User: The target is a halobacterial output domain-containing protein from Halobacteria.

Target sequence: MSETVESQFTVRDIVNDDIWLKDLNRGLTVAVEATSPHYTAEIRQKISDLSTGDTITAELESQNQLRTIWVFDDVEVETEGTAHRATV

Starting nanobody, numbered sequentially like the target: QVQLVESGGGSVQAGGSLRLSCAASGSISSFNIVGWFRQAPGKEREGVAALNLWLGKTYYANSVKGRFTVSLDNAKNTVYLQMNSLKPEDTALYYCAAVLSVDDSDSSSPRRYYWGQGTQVTVSA

Predicted starting complex, target first:
Amino acid sequence: MSETVESQFTVRDIVNDDIWLKDLNRGLTVAVEATSPHYTAEIRQKISDLSTGDTITAELESQNQLRTIWVFDDVEVETEGTAHRATV
Amino acid sequence: QVQLVESGGGSVQAGGSLRLSCAASGSISSFNIVGWFRQAPGKEREGVAALNLWLGKTYYANSVKGRFTVSLDNAKNTVYLQMNSLKPEDTALYYCAAVLSVDDSDSSSPRRYYWGQGTQVTVSA
């Protein structure tokens, strides 16, 4: 049975196939899959637009019994991080 | 670097109980998830139980629900797996694993898992 979690996060790192999010409500990080066969084109585009330092609202869904594999059901950038603004 | 050391394995007859321990060298507050995995000879490694500190919840493989309990002692930096009603099919090398909460000024490539070396559990019929 899957489980869903909605929260606000900061994008802490994007490395290999992992997007590391710090949960601003719970204070710990979670790794989310950067690619998945379950992603729609819309979700893939939103994921490709993420950068370290962004603050996001996201809905995450677990993909296994131990709840150690997570994917985005939805994601929206609320505040762009310093990396985005450095080019301005 | 986190080091994880398992102990408490051994041989037991079916229906018996064992308690595995996983001592961590770093603060447990650095963990996002800590859990137990097992591998029997000729089989793939499988997840057994996880304590998800991010969510404050525990999760179990269906094959062990109701028989196994994972727990944490923060003061001792130790995670336990209580195994009751053991069956021969529980025979395996049991590993502790952790996913750290990334908090990092020093890491550009965080690992998904840090692993212990394992402790053997053998359940005879």

Model: All the structures here are computed rather than measured, as is every verdict on whether a mutation strengthens, weakens or maintains binding.

User: The first round is Y59F. In CDR2, Tyr59 hydrogen-bonds to the target's Glu3 and lies against Glu3, Leu66 and Arg67. What happens?

Model: Predicted affinity is about the same, so the starting design remains the running best. Phe59 keeps the target's Leu66 and Arg67 but loses Glu3, while the binder's Asn52 gains a hydrogen bond to the Arg67 backbone. The hydroxyl appears dispensable.

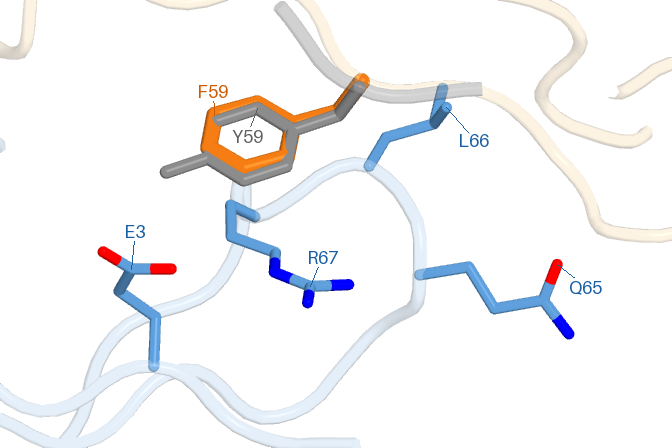
Y59F beside target Glu3, Leu66 and Arg67, with the old side chain gray, the new one orange and target residues blue. The close-ups each come from a single predicted structure, whose polar contacts are dashed; only those that persist from model to model count as bonds in the text.

User: What about W54M? Trp54, in CDR2, nestles among the target's Val5, Phe9, Arg26, Leu28, Val30, Leu60 and Trp70, and hydrogen-bonds to Asp23.

Model: Predicted binding is far weaker, and the complex cannot be modelled reliably. Methionine is hydrophobic, but probably cannot fill this largely nonpolar pocket as the broad indole does. Trp54 stays.

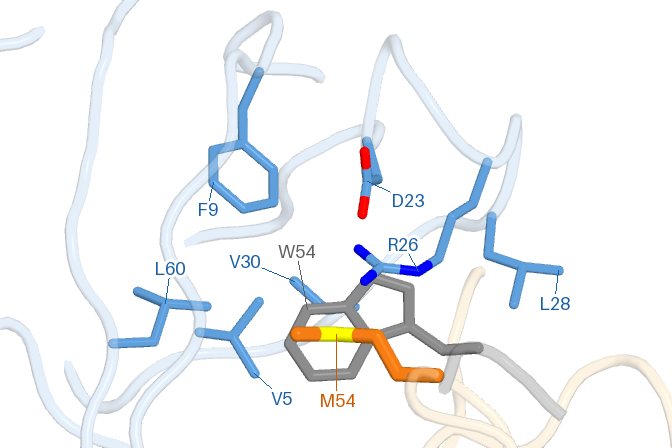
W54M with target Phe9, Asp23, Leu28 and Val30.

User: D103W+D104E changes CDR3, where Asp103 grazes the target's Arg12 and Asp104 has no lasting contact. What follows?

Model: The pair is computed to be roughly neutral and is not kept. Trp103 rests against the target's Arg12 and Thr29, while Glu104 stays unengaged. The binder's Val102 loses its backbone hydrogen bond to Thr29, which may cancel the added packing.

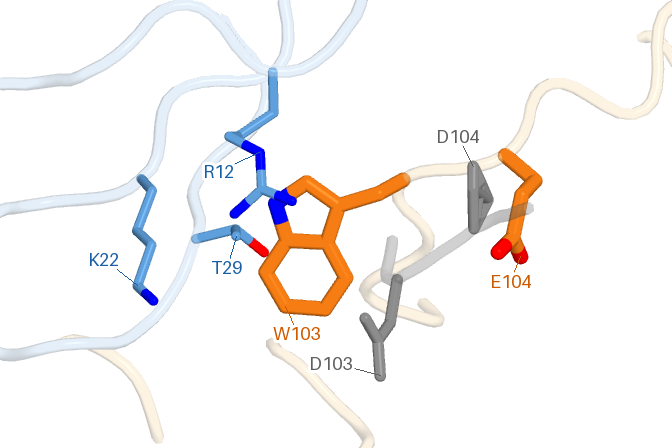
D103W+D104E near target Arg12 and Thr29, with the old binder overlaid on the new pose.

User: How does W54F fare, with another aromatic ring replacing the indole in the target's pocket?

Model: It is expected to reduce affinity sharply, and no dependable pose emerges. Phenylalanine is smaller and cannot donate a hydrogen bond to the target's Asp23, so aromatic character alone seems insufficient.

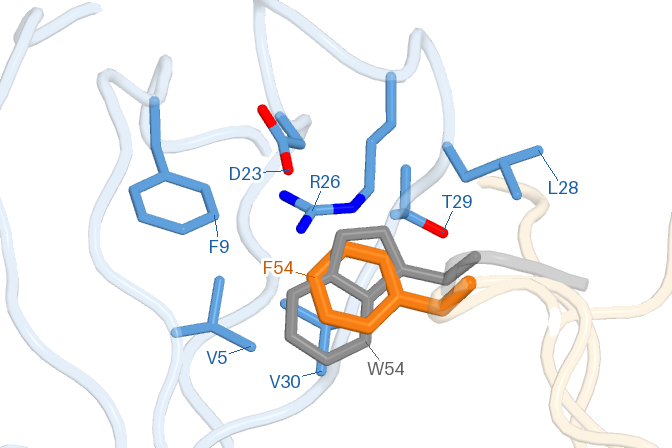
W54F with target Phe9, Asp23, Leu28 and Val30.

User: And Y59N, replacing the tyrosine that touches the target's Glu3, Leu66 and Arg67?

Model: Predicted affinity falls, so tyrosine stays. Asn59 still touches the target's Leu66 and Arg67, and hydrogen-bonds to Arg67 and the Leu66 backbone, but loses Glu3. Since phenylalanine also loses Glu3 without penalty, the ring is probably what counts.

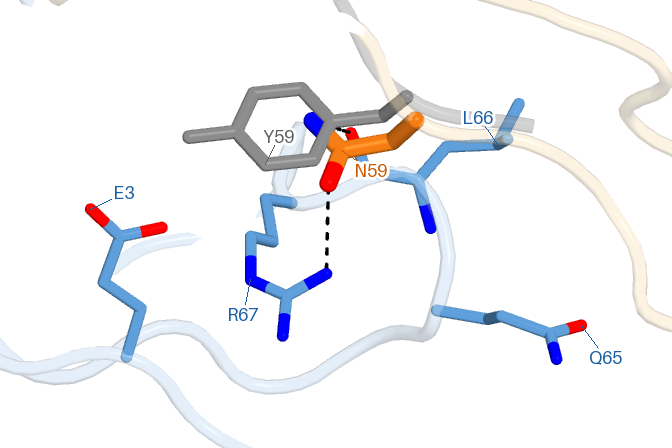
Y59N beside target Glu3, Leu66 and Arg67.

User: In CDR3, Val102 leans on the target's Trp20, and its backbone hydrogen-bonds to Thr29. What does V102L do?

Model: Predicted binding hardly changes, and valine is retained. Leu102 preserves both interactions and also reaches the target's Arg12. There seems to be room for a larger aliphatic group, though this one brings no evident benefit.

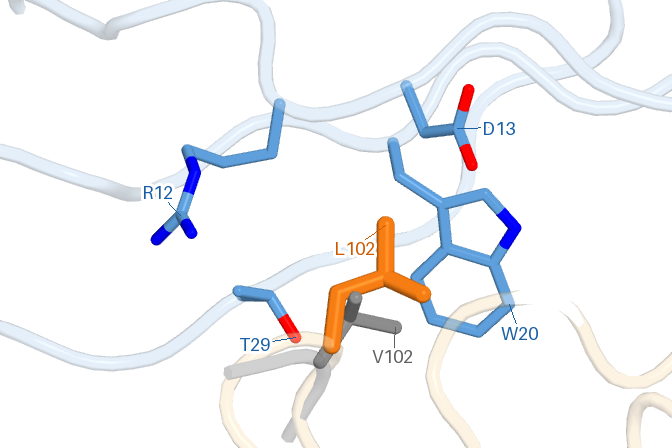
V102L with target Arg12, Trp20 and Thr29.

User: What about W54I, where tryptophan contacts the target's Phe9, Leu28 and their neighbors?

Model: This mutation is computed to be highly unfavorable, leaving the binder's placement uncertain. A short, branched side chain presumably leaves much of the pocket empty and offers the target's Asp23 no partner.

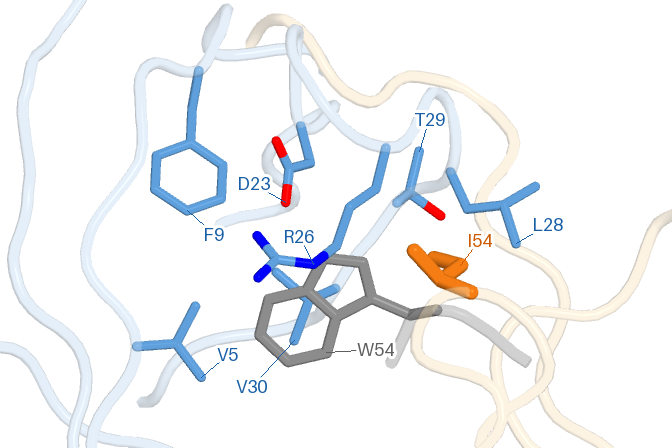
W54I near target Phe9, Asp23 and Leu28, with the variant overlaid on the earlier design's pose.

User: And W54E, at that same tryptophan bonded to the target's Asp23?

Model: Predicted affinity drops steeply, with no trustworthy complex to inspect. Besides losing the indole, this pose would likely bury a negative charge among nonpolar residues and near the target's acidic Asp23.

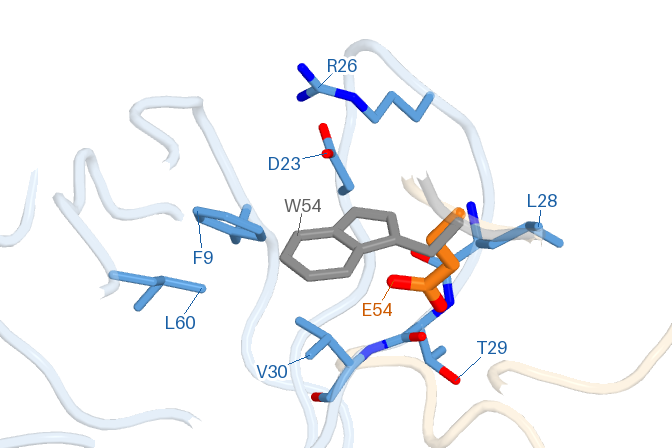
W54E near target Asp23, Arg26 and Leu28, with the variant overlaid on the earlier design's pose.

User: Asn52, in CDR2, only brushes the target's Arg67. How does N52A turn out?

Model: It is far inferior by the score and is dropped. Ala52 makes no stable contact. The binder's Trp54 loses its Asp23 hydrogen bond and Arg26 packing on the target, and binder Val102 loses its bond to Thr29, although binder Asp103 now touches Thr29. Asn52 may shape the loop that positions Trp54.

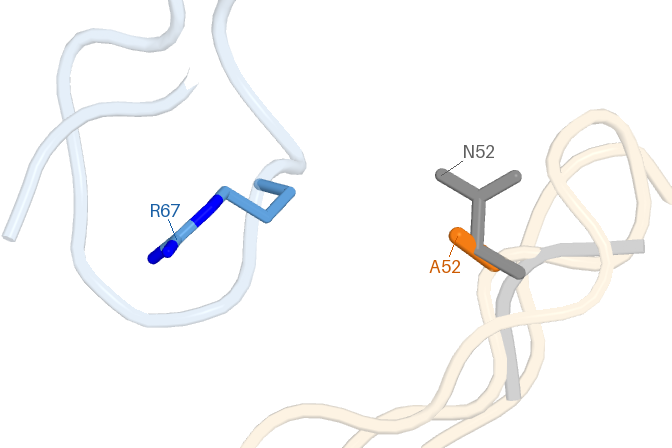
N52A beside target Arg67.

User: Next is L53P+K57T in CDR2. Leu53 has marginal contact with the target's Leu28, and Lys57 forms a salt bridge with Glu3. What is the result?

Model: Predicted binding is much weaker, and the model finds no convincing arrangement. Proline could distort the backbone beside the binder's Trp54, and threonine cannot form the salt bridge. Either or both could be responsible, and neither is kept.

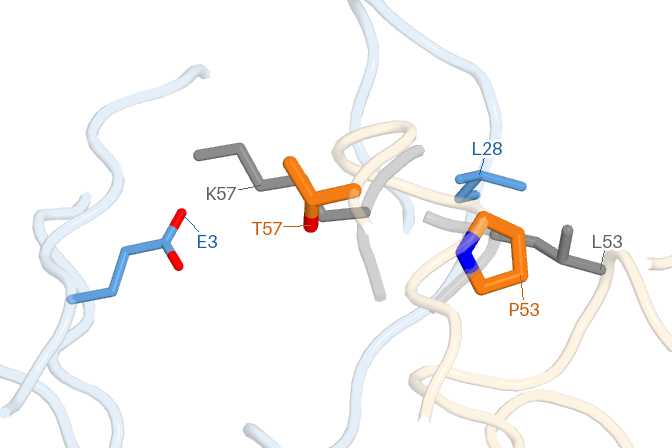
L53P+K57T with target Glu3 and Leu28.

User: What about S101W? Ser101, in CDR3, hydrogen-bonds to the target's Thr29.

Model: Affinity is expected to stay about level, so the starting design is still the running best. Trp101 hydrogen-bonds to the target's Asp13 and lies against Asp13 and Trp20. The binder's Arg112 also gains Trp20, but its Val102 loses both Trp20 and the Thr29 bond. This looks like an even trade.

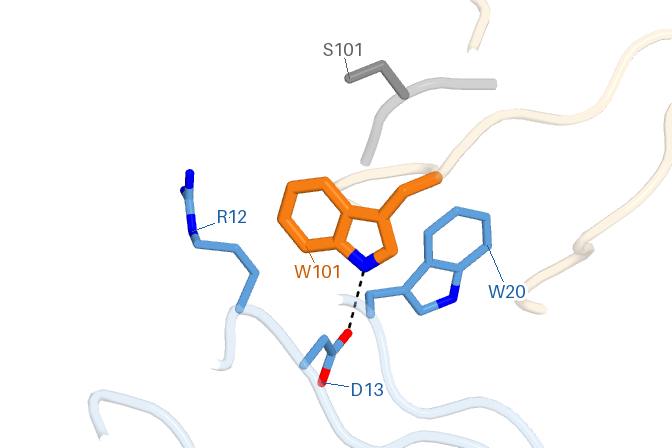
S101W near target Asp13 and Trp20, with the old binder overlaid on the new pose.

User: V102I+S108H alters two CDR3 residues. Val102 contacts the target's Trp20 and Thr29, while Ser108 skims Asp13. How does it compare?

Model: Predicted affinity rises, and this becomes the running best. Ile102 keeps the packing against the target's Trp20 and the backbone bond to Thr29, while His108 has no persistent contact. The contacts do not explain the gain, and neither mutation can be credited alone.

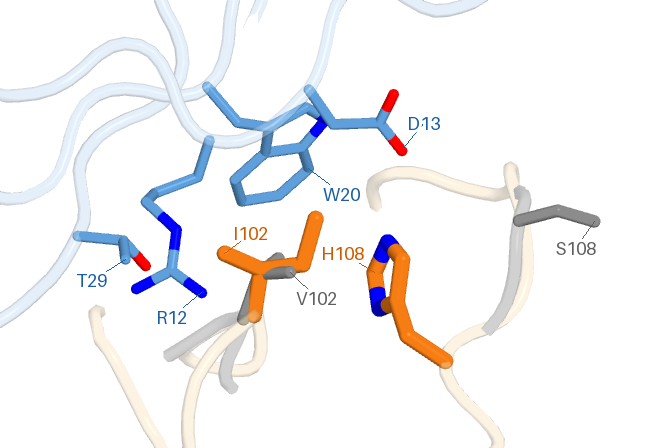
V102I+S108H with target Asp13, Trp20 and Thr29.

User: On that background, what does W54G do? Trp54 still occupies the target's pocket and bonds to Asp23.

Model: It is expected to reduce affinity greatly, and no credible pose results. Glycine leaves nothing to fill the pocket and may loosen the loop, so Trp54 stays.

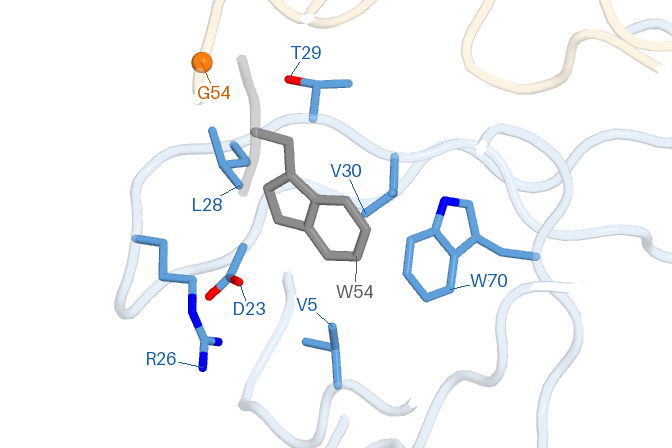
W54G with target Asp23, Leu28, Val30 and Trp70.

User: And N52L+L55S in CDR2? Asn52 lightly touches the target's Arg67 and Trp70, and Leu55 sits against Val5, Arg26 and Trp70.

Model: The combination is computed to be strongly unfavorable and is discarded, with the docking left unresolved. Serine would give up hydrophobic cover beside the pocket, and leucine may disturb the loop as alanine seems to at position 52. Their shares cannot be separated.

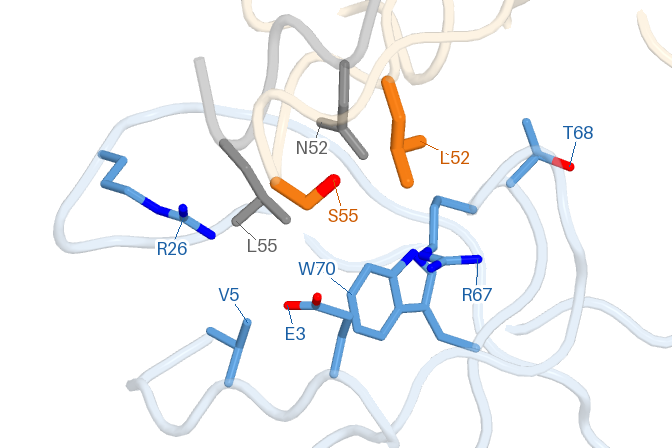
N52L+L55S with target Val5, Arg26, Arg67 and Trp70.

User: In the running best, the backbone of CDR3's Pro110 hydrogen-bonds to the target's Asn16. What comes of P110S?

Model: The two designs are comparable by the score, and proline remains. Ser110 makes only glancing contact with the target's Val15 and Asn16, suggesting that the bond at this edge contributes little.

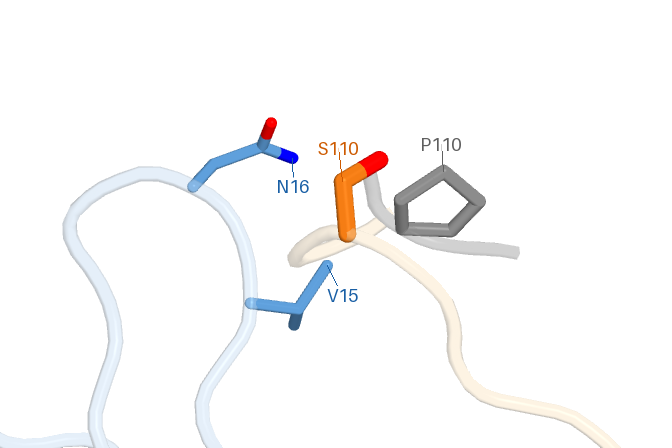
P110S beside target Val15 and Asn16.

User: Asn32, in CDR1, hydrogen-bonds to the backbone of the target's Thr29. What about N32S?

Model: Predicted binding is stronger, so Ser32 joins the running best. It makes the same bond, while the binder's Ser101 loses its own to the target's Thr29. A shorter side chain may fit this strand more comfortably, but the contacts alone do not account for the improvement.

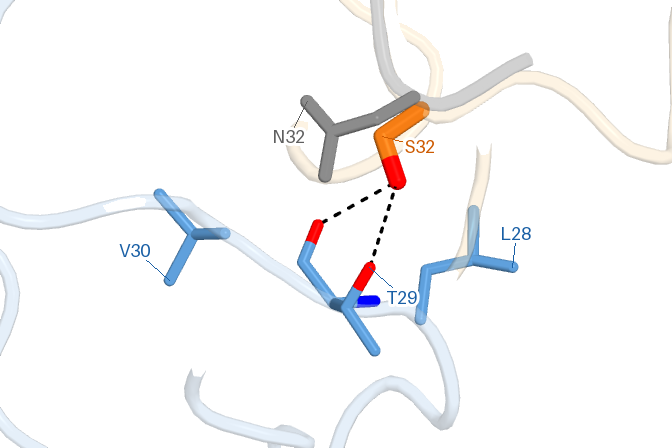
N32S with target Leu28, Thr29 and Val30.

User: Its CDR1 neighbor Ile33 rests on the target's Thr68. How does I33T do?

Model: It is inferior by the score, so isoleucine stays. Thr33 scarcely reaches the target's Thr68. The binder's Ser101 regains its Thr29 bond, but binder Asn62 and Arg112 lose packing with the target's Gln65 and Trp20, respectively. The larger nonpolar side chain probably seats this region better.

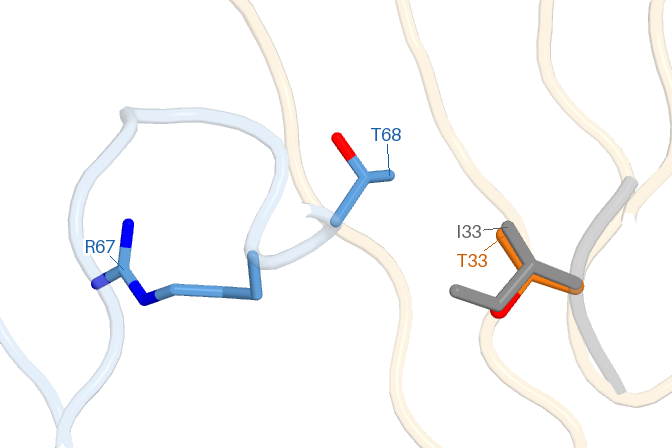
I33T beside target Arg67 and Thr68.

User: In the running best, Ser101 makes only faint contact with the target's Leu28 and Thr29. What does S101N do?

Model: It is expected to enhance affinity and is carried forward. Asn101 lies against the target's Leu28 and hydrogen-bonds to both the backbone and side chain of Thr29. The binder's Tyr59 gains packing with target Glu3, while binder Asn62 loses packing with Gln65. An amide both donates and accepts hydrogen bonds, and probably engages this strand more fully than serine or bulky tryptophan.

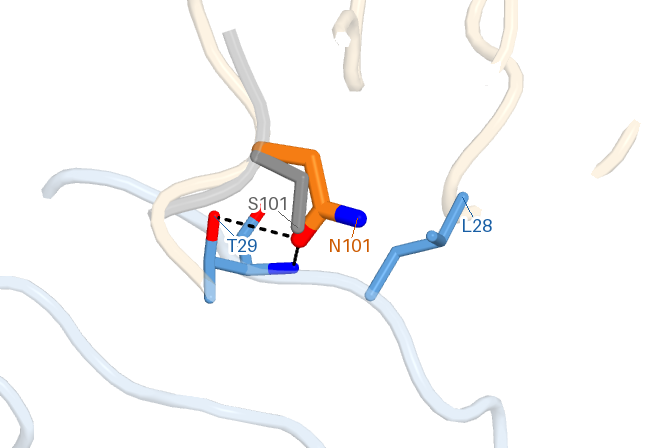
S101N with target Leu28 and Thr29.

User: Which design is best overall?

Model: The one carrying N32S+S101N+V102I+S108H. Its predicted binding is far stronger than the starting nanobody's, and its interface is modelled with confidence.

Final sequence: QVQLVESGGGSVQAGGSLRLSCAASGSISSFSIVGWFRQAPGKEREGVAALNLWLGKTYYANSVKGRFTVSLDNAKNTVYLQMNSLKPEDTALYYCAAVLNIDDSDSHSPRRYYWGQGTQVTVSA

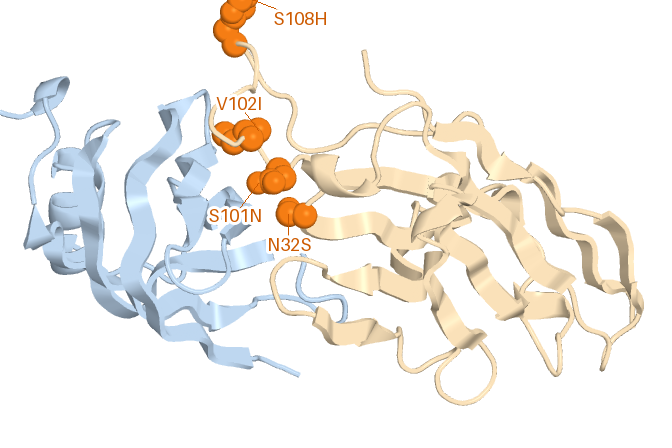
The final complex, with the target pale blue, the binder pale orange and side chains that differ from the start as orange spheres.

User: What does this target want from a binder?

Model: Above all, the predictions favor tryptophan at binder position 54, filling the pocket around the target's Phe9, Leu28, Val30 and Trp70 and hydrogen-bonding to Asp23. They also favor keeping Asn52, apparently as loop support, an aromatic ring at 59 against the target's Leu66 and Arg67, and isoleucine at 33 against Thr68. The binder's Leu55 and Lys57 supply packing and a salt bridge, though neither is tested alone.

Along the target's Thr29 strand, the preferred binder residues are compact and polar: Ser32 and Asn101. Position 102 accepts an aliphatic side chain against the target's Trp20, with isoleucine favored in combination with His108. Binder Asp104 forms a salt bridge with target Arg12, and binder Arg112 with Asp18 and Glu33, although their individual worth is unknown.

The predictions argue against replacing the binder's Trp54, disturbing the loop around it, or putting small polar residues at 33 and 59. Extra bulk in CDR3 brings no computed gain where it costs the backbone bond to the target's Thr29.